Scientist: The target is shikimate kinase from Francisella tularensis subsp. tularensis: MIRTKNIFLIGPVGAGKSTIGKQLAKQLKLEFIDSDDVIEKKCGVDINWIFDLEGEEGFRKREREVIAEILAEKQNIVLATGGGAILDPETRSLLSSRGKVVYLEATIEQQLERTSKDTKRPLLRVDDKRPVLEQLMAEREPLYRSIADVVVETNGATVKNIVNKISTFLVEETIL

The starting nanobody, numbered sequentially along its chain, is: EVQLVESGGGLVQAGGSLRLSCVASGITIDNNVLAWYRQPPGNERDWVATIGDKRTNYADSVKGRFTVSRDNAKNTLYLQMNSLEPEDTATYYCWDSEEKIWGQGTLVTVSS

Predicted complex (target, then binder):
């Protein structure tokens, strides 16, 4: 069978999109791609530098272009996206039409814990990250839910348990 | 001026139904990601339902009882609320994620 099976992981920073995505791709024998890694590789600098030089708008343009390019060139992938990728309506349309979208939920506390030492995310280069994370989630929650095929809570769950839950949903979709 | 205006709230007995409306003016809501939130008395604003281009999603507490829909011709977002419970008592707000604006809210009171 050569039908395309694309799985897209969306959700906030700290939800484990890359870690869960890698394990899921291994289990399903799919290629794993992280869009932020592709952006950095194409630009030759990290995301903070892109933000510093071109602002958020410039980064979002590159992000949109990279995701569109990945989906034009690749099939049968697990794609982990940046937390803000869904801000772009074209990206939401591509993700929702080209595969199954998995929203990985993370509480503000999980996000805080998992980003406490992270200096690689430009919007989180502040002393107190809680207000920023709260604002980002308030703006983005409806957008994640607008394209999610399944929502998976990551609080208190192991990577193995989360991957198994996603796999169970995907088996049900494949039978249909 | 860009506005969202909710209406349809009121007092209803448990088990009853209400239909909330959110009329947009100054913008079109076509293809926008729209949401309903609610704020119970003395509590924080909680997400209730989202409608996007292709999908709707609901909070577990309302799934199966509430239905979100949109009428592009009337530039209106709806929330049909069935089998209402006292725990559904709240001020209900609509939210446009693209324009980042809230409505003024409409109060729903569910009596036991």
């Amino acid at each position: 069978m050569i039908r395309t099976k694309n799985i897209f992981l969306i959700g906030p920073v700290g939800a484990g999109k890359s870690t869960i995505g890698k394990q899921l791709a291994k289990q399903l024998k799919l290629e794993f791609i992280d869009s932020d890694d592709v952006i950095e590789k194409k630009c030759g600098v990290d995301i903070n530098w892109i933000f510093d030089l071109e602002g958020e708008e410039g980064f979002r343009k590159r992000e949109r272009e990279v995701i569109a390019e990945i989906l034009a060139e690749k099939q049968n992938i697990v794609l982990a996206t940046g937390g803000g990728a869904i801000l772009d309506p074209e990206t939401r349309s591509l993700l929702s039409s080209r595969g199954k979208v998995v929203y990985l939920e993370a509480t503000i506390e999980q996000q805080l814990e998992r980003t406490s030492k992270d200096t690689k995310r430009p919007l989180l280069r502040v002393d107190d990250k809680r207000p920023v994370l709260e604002q980002l989630m308030a703006e983005r929650e409806p957008l994640y839910r607008s394209i999610a095929d399944v929502v998976v809570e990551t609080n208190g769950a192991t990577v193995k348990n989360i991957v198994n839950k996603i796999s169970t949903f995907l088996v049900e979709e494949t039978i249909l | 001026e860009v506005q969202l205006v909710e209406s349809g709230g009121g007092l209803v007995q448990a088990g009853g139904s209400l239909r909330l409306s959110c009329v947009a003016s100054g913008i079109t809501i076509d293809n926008n990601v729209l949401a309903w939130y609610r704020q119970p008395p003395g509590n924080e604003r909680d997400w209730v339902a989202t409608i996007g281009d292709k999908r709707t999603n609901y909070a577990d507490s309302v799934k199966g009882r509430f239905t979100v829909s949109r009428d592009n011709a009337k530039n209106t977002l709806y929330l049909q609320m069935n089998s209402l419970e006292p725990e559904d008592t709240a001020t209900y707000y609509c939210w446009d994620s693209e324009e980042k604006i809230w409505g003024q809210g409409t109060l729903v009171t569910v009596s036991s």

Where is the site?

Colleague: It covers the target's helical residues from Glu134 to Ile147, the loop residues Ala148 and Asp149, and Leu87, Pro89 and Arg92. All structures and outcomes here are predictions rather than measurements, and real binding may differ. The starting design, our first reference, has no reliable modelled pose.

Scientist: What does N57S in CDR2 do?

Colleague: Predicted binding is greatly improved. The nanobody now docks convincingly, with Ser57 against the target's Arg145. A smaller polar side chain may fit better there, though without a starting pose the reason is uncertain. This mutant becomes the reference.

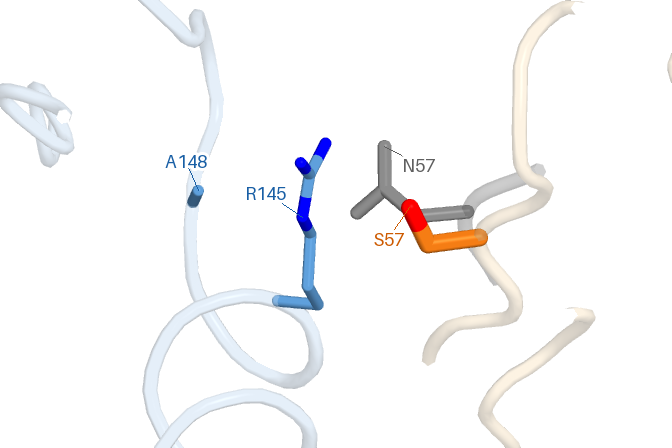
N57S beside the target's Arg145 and Ala148, with the old side chain gray, the new one orange and target residues blue. Here and below, any dashes link polar atoms that lie close in one sampled model; the description keeps to bonds found in a majority of the models.

Scientist: What about T50K with S57R, both in CDR2?

Colleague: The calculation strongly disfavors the pair. Thr50 rests on the target's Pro142 and Ser57 on its Arg145, whereas the mutant has no dependable pose. Two long, positive side chains may crowd the helix and repel Arg145, but their effects cannot be separated.

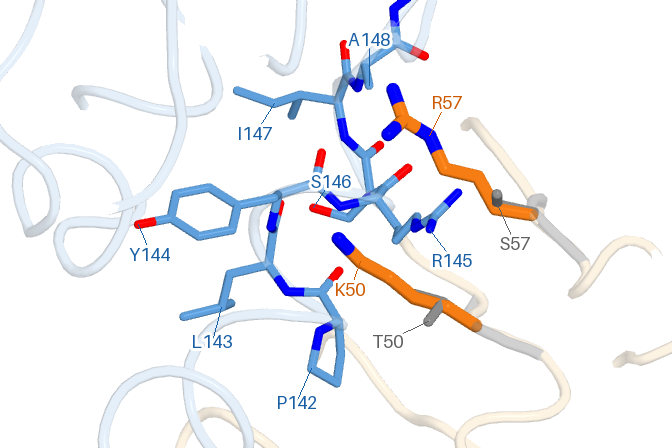
T50K and S57R laid onto the earlier pose, near target residues including Pro142, Arg145 and Ser146.

Scientist: And W95Y in CDR3?

Colleague: Predicted binding is improved. Trp95 lies against the target's Glu139, while Tyr95 keeps that contact and adds Pro142. Aromatic rings pack well on proline, and the smaller ring presumably settles more easily here. The reference now carries N57S and W95Y.

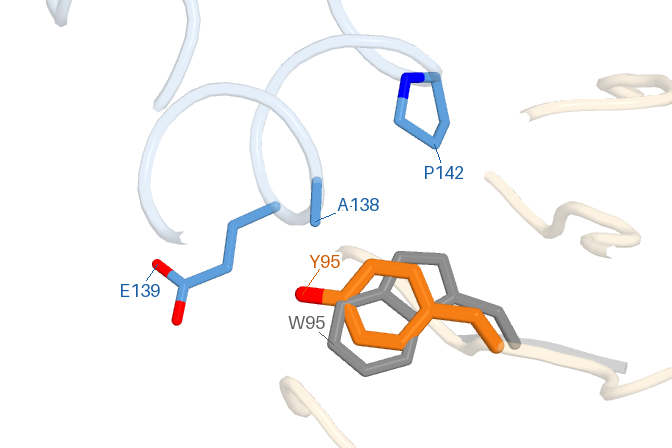
W95Y with the target's Ala138, Glu139 and Pro142.

Scientist: How does Y95R with S97V, both in CDR3, compare?

Colleague: It is heavily disfavored by the calculation. In the reference, Tyr95 covers the target's Glu139 and Pro142, and Ser97 meets its Leu143. The mutant finds no clear placement. Losing the ring or adding a branched side chain could each disturb that packing.

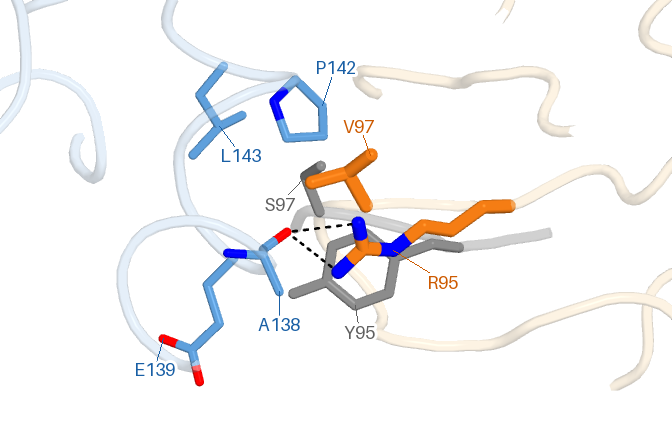
Y95R and S97V with the target's Ala138, Glu139, Pro142 and Leu143.

Scientist: What happens with T50E in CDR2?

Colleague: Predicted binding is sharply reduced. Thr50 touches the target's Pro142 and Ser146 in this reference, and with glutamate the pose becomes unreliable. The lysine-containing mutant also loses its pose, so this spot probably suits a short, uncharged side chain, although only glutamate is tested alone.

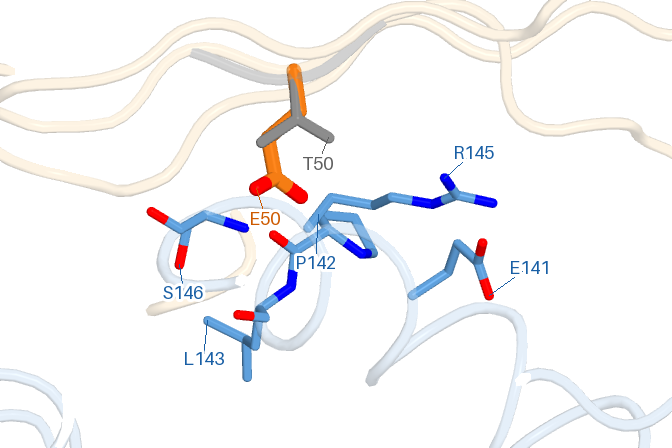
T50E laid onto the earlier pose, near target residues including Glu141, Pro142 and Ser146.

Scientist: And G52L, in the same loop?

Colleague: The calculation disfavors it by a wide margin. Gly52 only grazes the target's Ser146, while Leu52 packs against it, so the contacts do not explain the loss. Perhaps the loop needs glycine's backbone freedom, or has little room for a side chain.

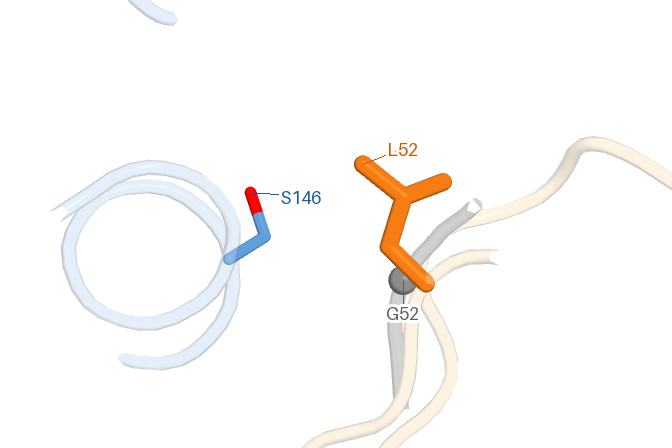
G52L beside the target's Ser146.

Scientist: What comes of S97H with E98Y in CDR3?

Colleague: Predicted binding is much reduced. The reference has Ser97 on the target's Leu143 and Glu98 in a salt bridge with its Arg92, and the mutant has no trustworthy pose. Tyrosine cannot supply the negative charge, and histidine may be too bulky, so either change could be responsible.

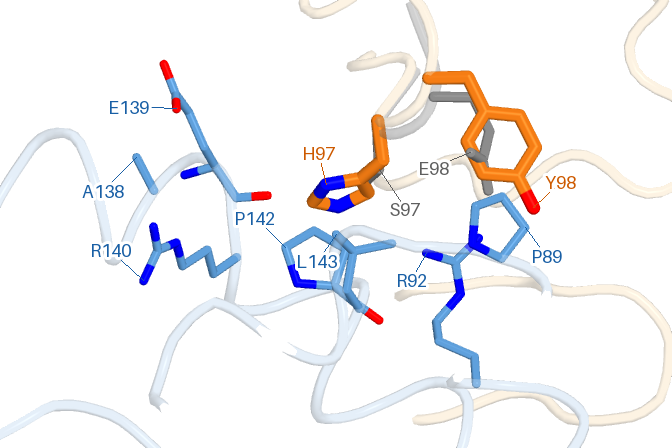
S97H and E98Y laid onto the earlier pose, near target residues including Pro89, Arg92 and Leu143.

Scientist: How does V33S in CDR1 fare?

Colleague: It is strongly disfavored by the calculation. Val33 nestles against the target's Pro142, Leu143 and Ser146, but with serine the nanobody no longer docks convincingly. A smaller, polar side chain probably leaves this largely hydrophobic patch poorly covered.

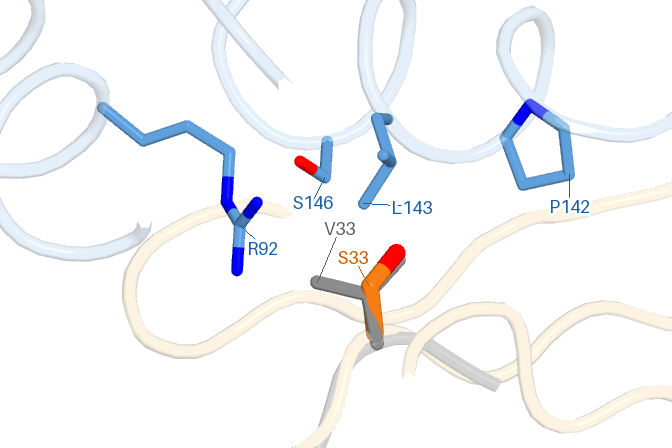
V33S with the target's Arg92, Pro142, Leu143 and Ser146.

Scientist: What about G52R in CDR2?

Colleague: Predicted binding is reduced, though less than with leucine. Where glycine just brushes the target's Ser146, Arg52 packs on it and hydrogen-bonds to its backbone. That bond may partly offset the cost of replacing glycine. Both substitutions show that added contact need not make a better design.

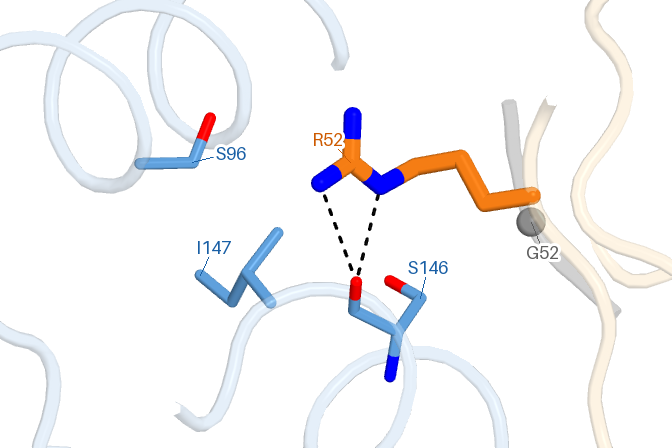
G52R with the target's Ser96, Ser146 and Ile147.

Scientist: And V33G together with A35I, in CDR1?

Colleague: The calculation weighs heavily against this mutant. Val33 normally meets the target's Pro142, Leu143 and Ser146, with Ala35 also on Pro142, and after the changes no reliable pose remains. Glycine may leave a gap while isoleucine crowds the proline, but neither is tested alone.

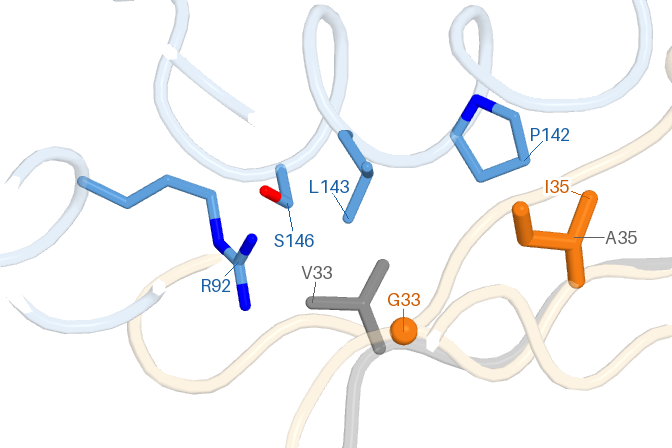
V33G and A35I laid onto the earlier pose, near the target's Arg92, Pro142, Leu143 and Ser146.

Scientist: What does V33M do in that loop?

Colleague: Predicted binding is greatly reduced. Valine's fit against the target's Pro142, Leu143 and Ser146 gives way to an uncertain pose, even though methionine is hydrophobic too. Taken with serine and glycine, this suggests that the position needs valine's compact, branched shape as well as its nonpolar character.

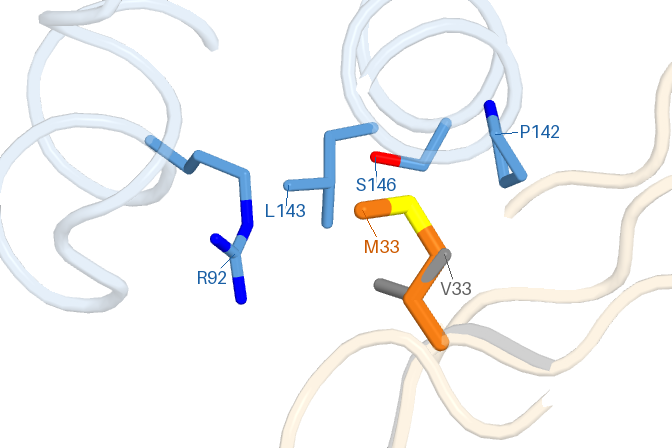
V33M laid onto the earlier pose, near the target's Arg92, Pro142, Leu143 and Ser146.

Scientist: How about E98R in CDR3?

Colleague: That change is strongly disfavored by the calculation. Glu98 pairs with the target's Arg92, whereas Arg98 makes no lasting contact with the target. Reversing the charge removes the salt bridge and probably adds repulsion. With the tyrosine-containing mutant, this points to a need for an acidic side chain.

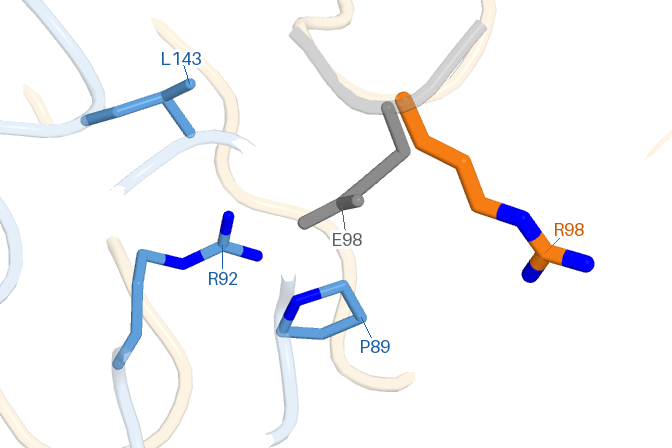
E98R with the target's Pro89, Arg92 and Leu143.

Scientist: What happens with S97A and K100R in CDR3?

Colleague: The calculation favors the pair. Ala97 sits on the target's Leu143 as serine does, and dropping the hydroxyl may suit that nonpolar neighbor while keeping the side chain small. Lys100 skims the target's Glu139, and Arg100 instead skims its Leu87. Neither change can take the credit alone, and both join N57S and W95Y in the reference.

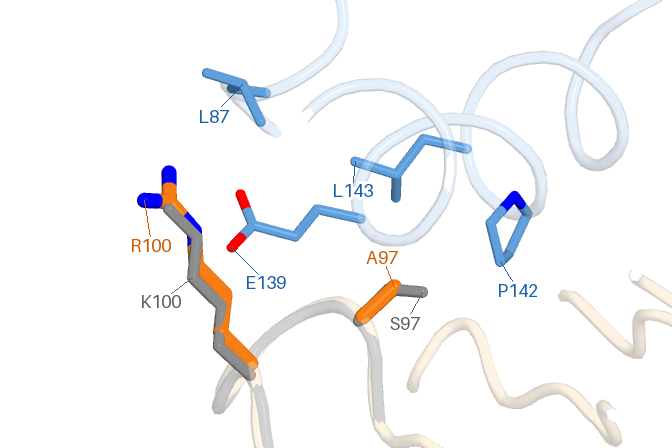
S97A and K100R with the target's Leu87, Glu139, Pro142 and Leu143.

Scientist: And Y95R by itself, in CDR3?

Colleague: Predicted binding is steeply reduced. Tyr95 packs on the target's Glu139 and Pro142, and arginine leaves the nanobody without a settled pose despite the nearby negative charge. Tryptophan and tyrosine both support docking, so an aromatic face seems to matter more than a possible charge pair. This change could also be enough to account for the earlier loss with S97V.

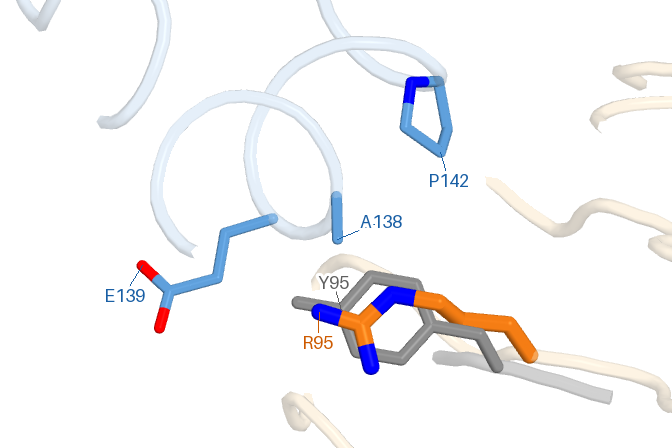
Y95R with the target's Ala138, Glu139 and Pro142.

Scientist: What about N32D in CDR1 with D53P in CDR2?

Colleague: Predicted binding is essentially unchanged. Neither position touches the target consistently, before or after, which may be why the changes are tolerated. The reference stays as it is.

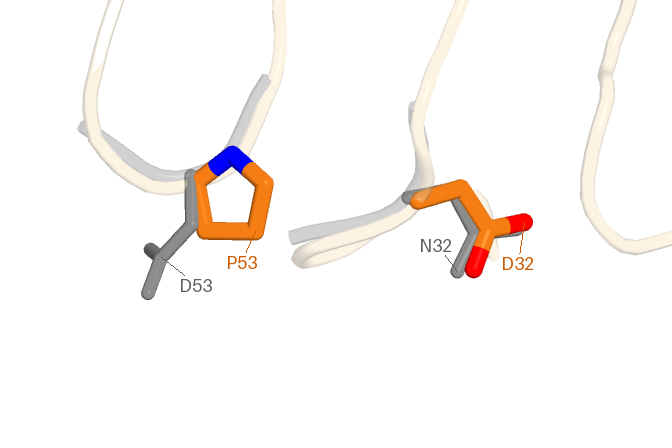
N32D and D53P, with no target residue close enough to be drawn.

Scientist: Which design comes out best overall?

Colleague: The one carrying N57S, W95Y, S97A and K100R, with a confidently modelled interface and predicted binding greatly improved over the start: EVQLVESGGGLVQAGGSLRLSCVASGITIDNNVLAWYRQPPGNERDWVATIGDKRTSYADSVKGRFTVSRDNAKNTLYLQMNSLEPEDTATYYCYDAEERIWGQGTLVTVSS

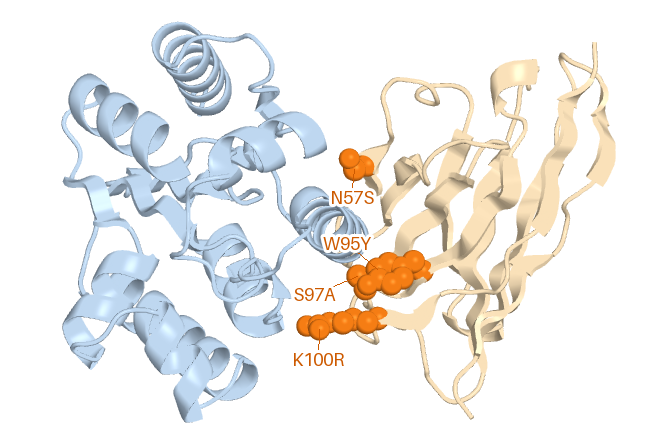
The whole final complex, with the target pale blue, the binder pale orange and side chains that differ from the start as orange spheres.

Scientist: So what does this target want from a binder?

Colleague: The predictions favor a close fit around the target's Pro142 and Leu143. On the nanobody, that means valine at 33, small uncharged residues such as Ala35 and Thr50, and an aromatic at 95, with tyrosine ahead of tryptophan. They also favor a small residue at 97, glycine at 52, and Glu98 opposite the target's Arg92. Serine is preferred to asparagine at 57, although it is not among the final design's main contacts.

Three positions that are never varied also contribute in the model. The framework's Tyr37 packs on the target's Ala138 and Pro142 and hydrogen-bonds to the Ala138 backbone, while the framework's Trp47 lies on the target's Glu141 and Arg145. Arg55 in CDR2 hydrogen-bonds to the target's backbone at Ser146 and Ala148 and forms a salt bridge with its Asp149. The nanobody's Glu44 sits near the target's Glu134, a like-charge pairing whose cost is untested.

The predictions argue against long, charged side chains at nanobody positions 50 and 95, bulk at 52, shrinking or lengthening Val33, and giving up the negative charge at 98.